Design review of a minibinder against a Bacillaceae RNase H family protein

This site on an RNase H family protein from Bacillaceae poses a mixed chemical problem. Nonpolar side chains from helices, a loop and a strand lie among acidic and basic residues, so a binder has to cover a greasy surface while accommodating the charges around it. Every structure here is a prediction, and each effect on binding is a computed judgment of the modelled interface, with nothing measured.

The target sequence is: MNVAIYTDGSCLNNGQPDASAGWAVVIKGDIKTTISGKLPGEKQTNNRAELFGLLKALEWVKNHPEAKAAIYSDSKIAIDGLLGDSQRKANRDIWVDIEQICPDIASQLIIVQHVDREENKEADELARKAANALLIFN

The 86-residue starting binder, which is the first baseline, is: MSERQKELIKKAKRLLKLFEKRKGKPTEEDPELFERALAILLEYMEPEEGRKKEKALEEVIRNIKDRRLAKFIVKQRIKKLIKESS

This is the structural model for those sequences.
Amino acid sequence: MNVAIYTDGSCLNNGQPDASAGWAVVIKGDIKTTISGKLPGEKQTNNRAELFGLLKALEWVKNHPEAKAAIYSDSKIAIDGLLGDSQRKANRDIWVDIEQICPDIASQLIIVQHVDREENKEADELARKAANALLIFN
Amino acid sequence: MSERQKELIKKAKRLLKLFEKRKGKPTEEDPELFERALAILLEYMEPEEGRKKEKALEEVIRNIKDRRLAKFIVKQRIKKLIKESS
């Protein structure tokens, strides 16, 4: 089973006390589905949302052991951190979860690449919608 | 676990420390780290009948054009080997 997975995070009012973040995972190929949600916890930042989206993508891969996956993100911090090209000092709680998963799923990954934002539009839109849902009461 | 496998785990642990020290960017030493990791992985699994899938795995790993991804994969396999030996 072959899939391409696009991840993104979005944060309204990033850096402000009322910041609200969302994340998204778009899966294409032999399976077509999307996963999105509000960033959990009190710390609402764009980088945390980007990393949480990556975590959810890797969890999906772990839950589908027959999958071979290409992973795409427009976050260089997420891609370079995953591949071991940075020290991953910030957001250690999310990175610990990612690091715990990677030994189990690394052989399922066929591509891991940064893409330009223009190539990540669907994930970006879903992440923004999820971020807005936190600010809109019904 | 054999004494040979125990020695390979010690090598894997030392190699993982080298991987952690060299974060940041590719270096001339990255191909050496990759080859050492792959050698440990293959040697640890060598003495099993019907392991044609493991020879195919070596070919797949060696054919990965993205050397950053290839390095990541062998590093994670080393981590898994250590974890499962505990």

The binder meets the target mainly through helix 4. Its R68 forms salt bridges with target D80 and D85, L69 lies against target I110, I111 and V112, and F72 sits among target L82, L83, C102, A106 and L109. Further along, binder I73 and Q76 touch target A106, Q76 also reaches C102, and binder K79 and K80 rest on target P103. All mutations below are in the binder.

The variant with N63E and I64T ranks lower than the baseline. Position 63 is in helix 3 and position 64 in the loop that follows, and neither holds a steady target contact before or after. The contacts do not explain the loss, though a polar threonine may support the loop less well than isoleucine does.

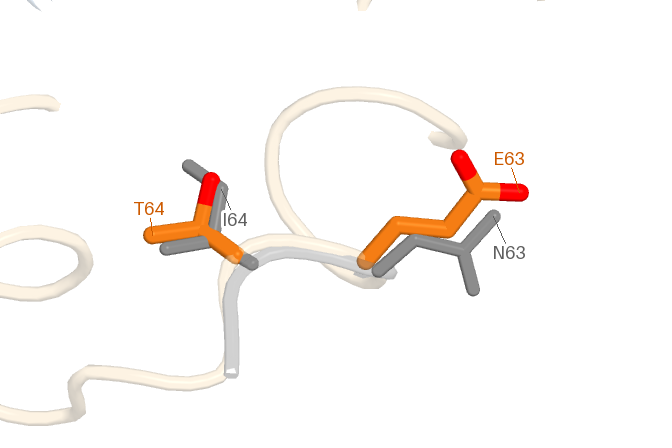
Binder mutations N63E and I64T, with no target residue near enough to draw; close-ups show old side chains in gray, new ones in orange and target residues in blue. Only one of the repeated predictions is pictured each time, with dashes for its possible hydrogen bonds; only those that persist from model to model count as bonds in the text.

Pairing I64T with R77N is computed to be unfavorable. In helix 4, R77 only grazes target S107, whereas the shorter asparagine makes a hydrogen bond to it. T64 again stays off the target. The new bond is not enough to carry the pair, and the recurrence of I64T casts some suspicion on that mutation.

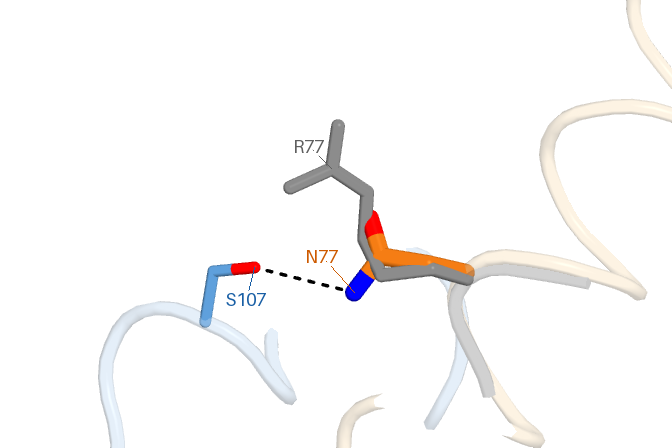
Binder R77N beside target S107.

K25Q with F72L is predicted to be severely damaging. The loop residue K25 only brushes target D85, but F72 fills the nonpolar patch formed by target L82, L83, C102, A106 and L109. The variant cannot be placed on the target with confidence, so its contacts are unknown. Leucine keeps the hydrophobic character but lacks the ring's broad face, which makes F72L the likelier cause.

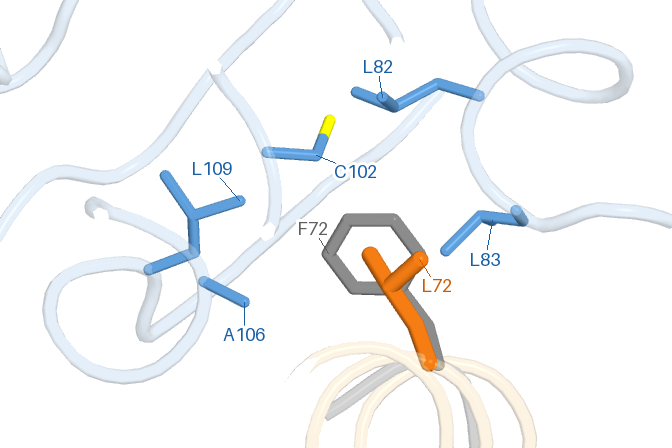
Binder F72L with target L82, L83, C102, A106 and L109.

With G24D and Q76V, the modelled interaction gets much weaker. Binder G24 lightly touches the target loop at G84, D85 and S86, and aspartate gives up that approach, perhaps because it brings bulk and negative charge toward D85. Valine at 76 keeps target C102 but exchanges A106 for P103. Elsewhere, binder F72 loses target A106 and L109, and K79 loses P103, although L69 gains L109. The pattern suggests that helix 4 has shifted, and either mutation could be responsible.

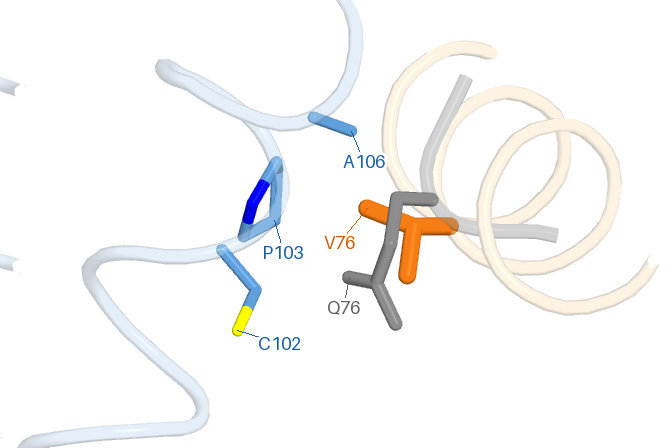
Binder Q76V with target C102, P103 and A106.

K71M together with F72V ranks far lower. K71 in helix 4 has only a glancing contact with target D85, while valine at 72 is even smaller than leucine and is poorly suited to a helix. Again no reliable pose emerges. Both variants that shrink F72 end this way, which points to a need for the ring, though each carries a second mutation.

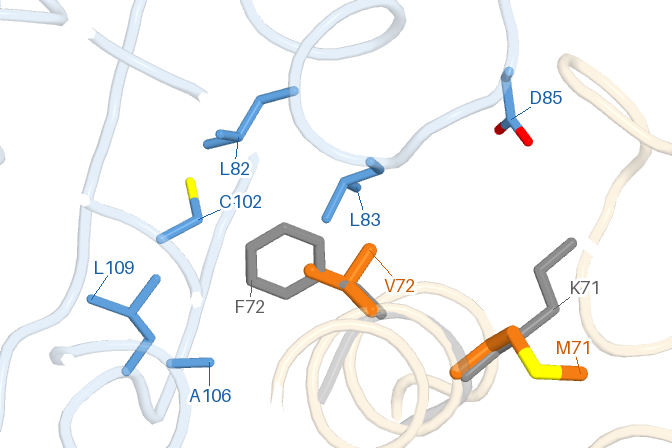
Binder F72V and K71M, laid onto the baseline pose, with target L82, L83, D85, C102, A106 and L109.

Introducing Q76Y and K80Y is predicted to be very harmful. In the baseline, Q76 fits against target C102 and A106, and K80 lies on target P103. The double tyrosine variant has no dependable pose. Flexible side chains can mold themselves to the target helix here, and two rigid rings may simply not fit.

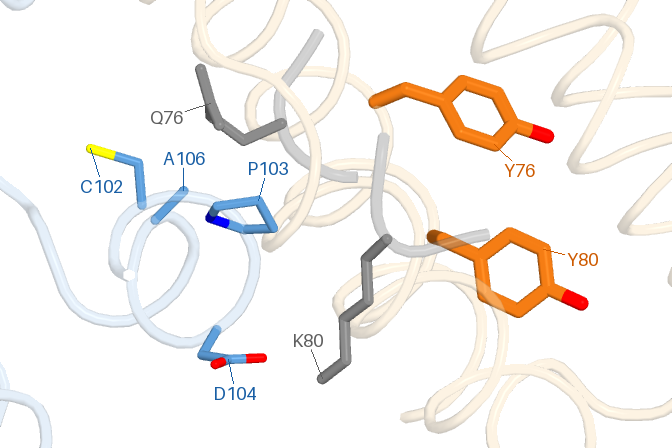
Binder Q76Y and K80Y, laid onto the baseline pose, with target C102, P103, D104 and A106.

The combination of K25I and K83R is computed to be favorable. Near the end of helix 4, binder K83 hardly reaches target D104, but arginine forms a salt bridge with it, as suits a longer side chain with a broad charged tip. I25 skims target D85 much as lysine does, and binder L69 gains target L109. The salt bridge is the most visible explanation, although the two mutations are not separated. Both enter the baseline.

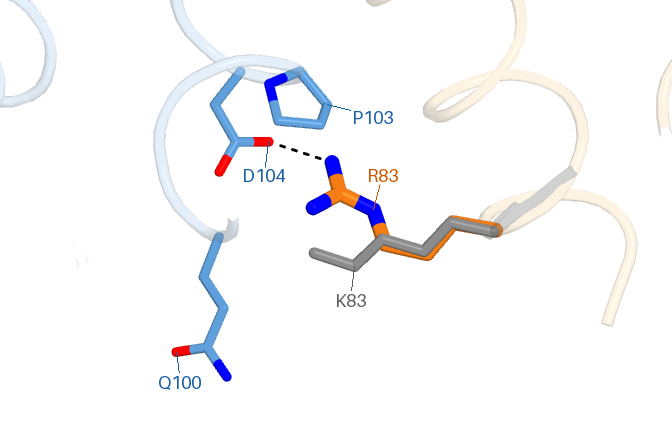
Binder K83R with target Q100, P103 and D104.

Against this new baseline, D66S with R83Y is predicted to be strongly damaging. Serine loses the light contact that the loop residue D66 makes with target V112. Tyrosine at 83 cannot form the salt bridge to target D104 and finds no steady partner. Binder K80 takes over D104, while K79 comes off target P103. The substitute bridge does not rescue the variant, and D66S may add to the cost by disturbing the entry into helix 4.

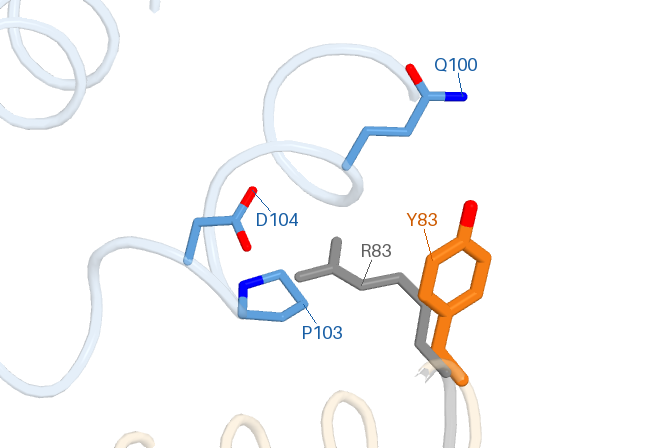
Binder R83Y with target Q100, P103 and D104.

N63E combined with K71R ranks lower. E63 remains away from the target. K71 has no steady contact in this baseline, and arginine only just reaches target L83 and G84, without forming a salt bridge. Such small contact changes leave the loss unexplained.

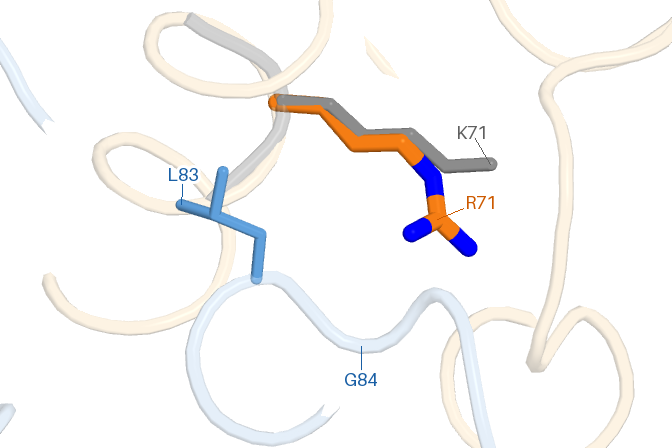
Binder K71R with target L83 and G84.

The modelled interaction also gets weaker with M45F and R77N. In this baseline R77 already makes a hydrogen bond to target S107, so asparagine merely preserves it. Position 45, in helix 2, is off the interface with either side chain. The larger ring might disturb the binder's own packing, but the contacts offer no cause.

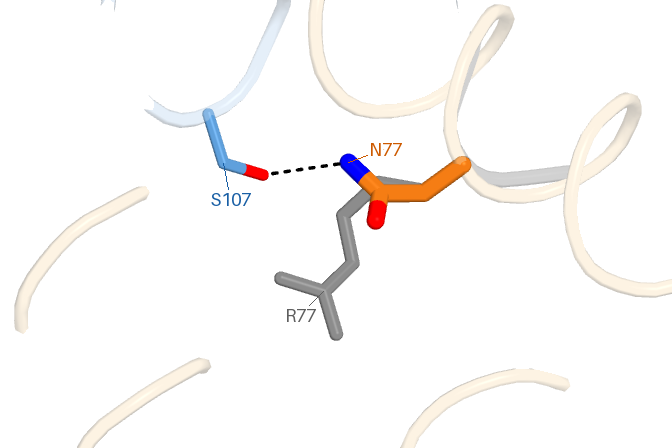
Binder R77N next to target S107.

A37G with P47L is predicted to be advantageous. Both positions are in helix 2, and neither makes steady contact with the target before or after, so any benefit is presumably indirect. Replacing proline restores a backbone hydrogen bond donor and may regularize the helix, while glycine usually loosens one. Neither can be credited alone, and both are carried forward alongside K25I and K83R.

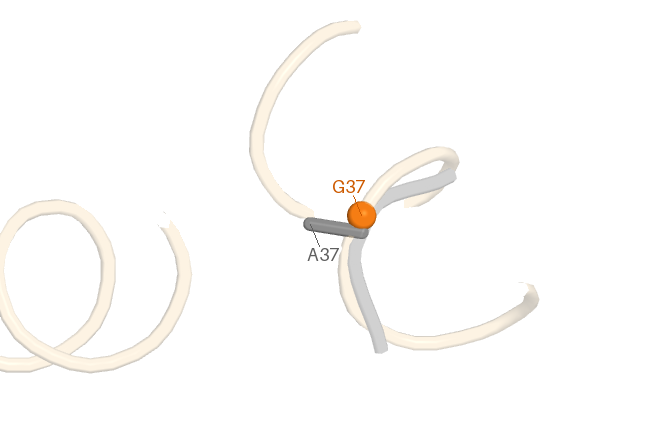
Binder A37G, with no target residue close enough to show.

E35K with K71R is computed to be unfavorable against the updated baseline. The charge reversal at 35, in helix 2, makes no target contact. R71 brushes target G84 and D85 but does not pair with the acid. Both variants containing K71R rank lower, so placing arginine near a carboxylate seems insufficient in itself.

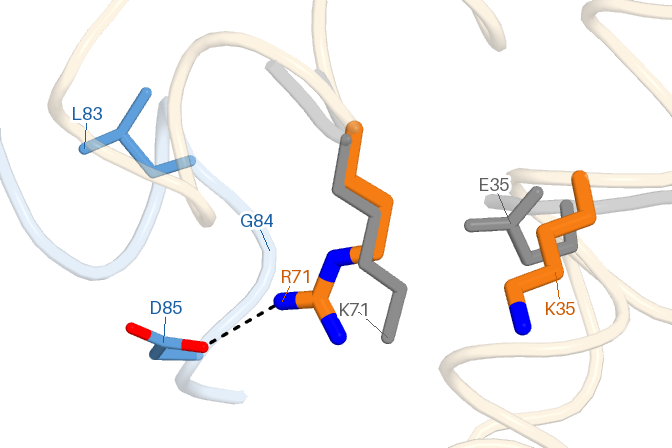
Binder K71R and E35K, with target L83, G84 and D85.

Q5E with R77N is predicted to be tolerated, ranking about level with the baseline. Position 5, in helix 1, is away from the target. Here R77 only grazes target S107, and asparagine once more makes a hydrogen bond to it. That bond appears in every R77N variant without a gain in rank, so it is probably worth little. This result also hints that I64T and M45F account for the earlier losses.

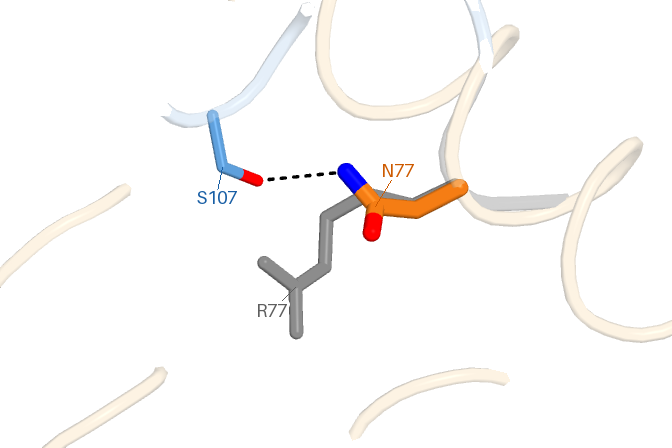
Binder R77N and its neighbor on the target, S107.

Combining K53E and I64T is predicted to be harmful. Neither the helix 3 position nor the loop position engages the target, before or after. I64T has now ranked lower with three different partners, which suggests that isoleucine helps organize the binder ahead of helix 4, though the mutation is never tested alone.

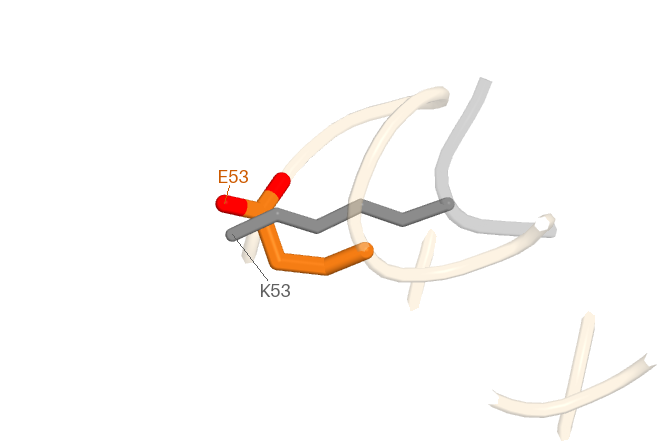
Binder K53E, with no target residue in drawing range.

A56E with N63E leaves the ranking essentially unchanged. Both glutamates are in helix 3 and make no steady target contact. Binder L69 loses target L109, and binder K23 comes near the like-charged target R92, with no evident net cost. N63E therefore looks harmless here, and its earlier partners, I64T and K71R, become the likelier liabilities.

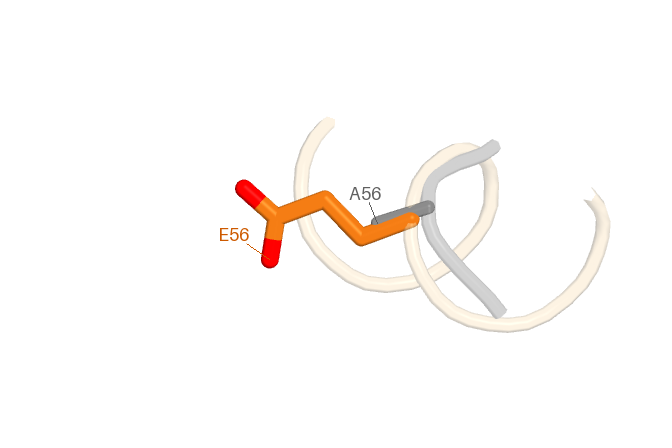
Binder A56E, with no target residue nearby.

K79W with R83N ranks lower. Tryptophan rests on target P103 as lysine does, gaining no new partner for its bulk. The short, neutral asparagine loses the salt bridge to target D104, and binder F72 loses target L109. As with tyrosine at 83, removing the positive charge accompanies a weaker predicted interaction.

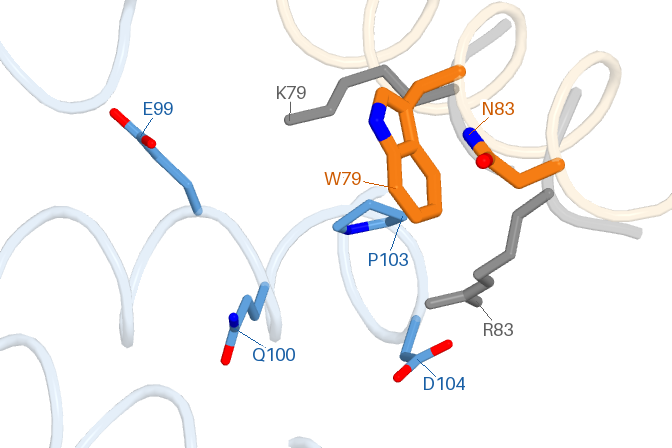
Binder K79W and R83N with target E99, Q100, P103 and D104.

The best design overall carries K25I, A37G, P47L and K83R. It ranks above the start, and its interface is predicted with confidence.

Its sequence is: MSERQKELIKKAKRLLKLFEKRKGIPTEEDPELFERGLAILLEYMELEEGRKKEKALEEVIRNIKDRRLAKFIVKQRIKKLIRESS

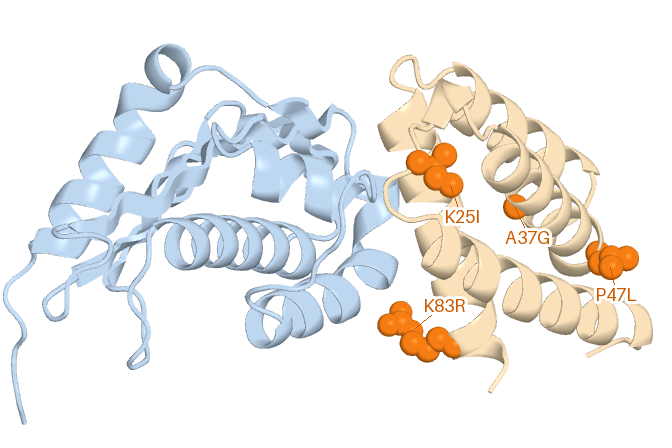
The final complex, with the target in pale blue, the binder in pale orange and the side chains that differ from the start as orange spheres.

For this target, the predictions favor a helix with phenylalanine at binder position 72, covering target L82, L83, C102, A106 and L109. Beside it, the best design keeps aliphatic side chains: L69 on target L109 through V112, and I73 on target A106. Positive charges flank this core, with binder R68 pairing with target D80 and D85, and binder R83 with target D104. R68, L69 and I73 are never varied, so their importance is inferred from contacts alone. Flexible side chains at binder 76, 79 and 80 suit the surface around target C102 and P103, and glycine at binder 24 allows a backbone hydrogen bond to target G84.

The predictions argue against shrinking F72, adding aromatic bulk at 76, 79 and 80, or removing the charge at 83. They also disfavor G24D with Q76V, and the variants carrying I64T or K71R, while asparagine at 77 offers no computed gain. Away from the interface, they favor keeping I64 and the A37G and P47L pair. Because every variant changes two positions, conclusions about individual residues remain inferences.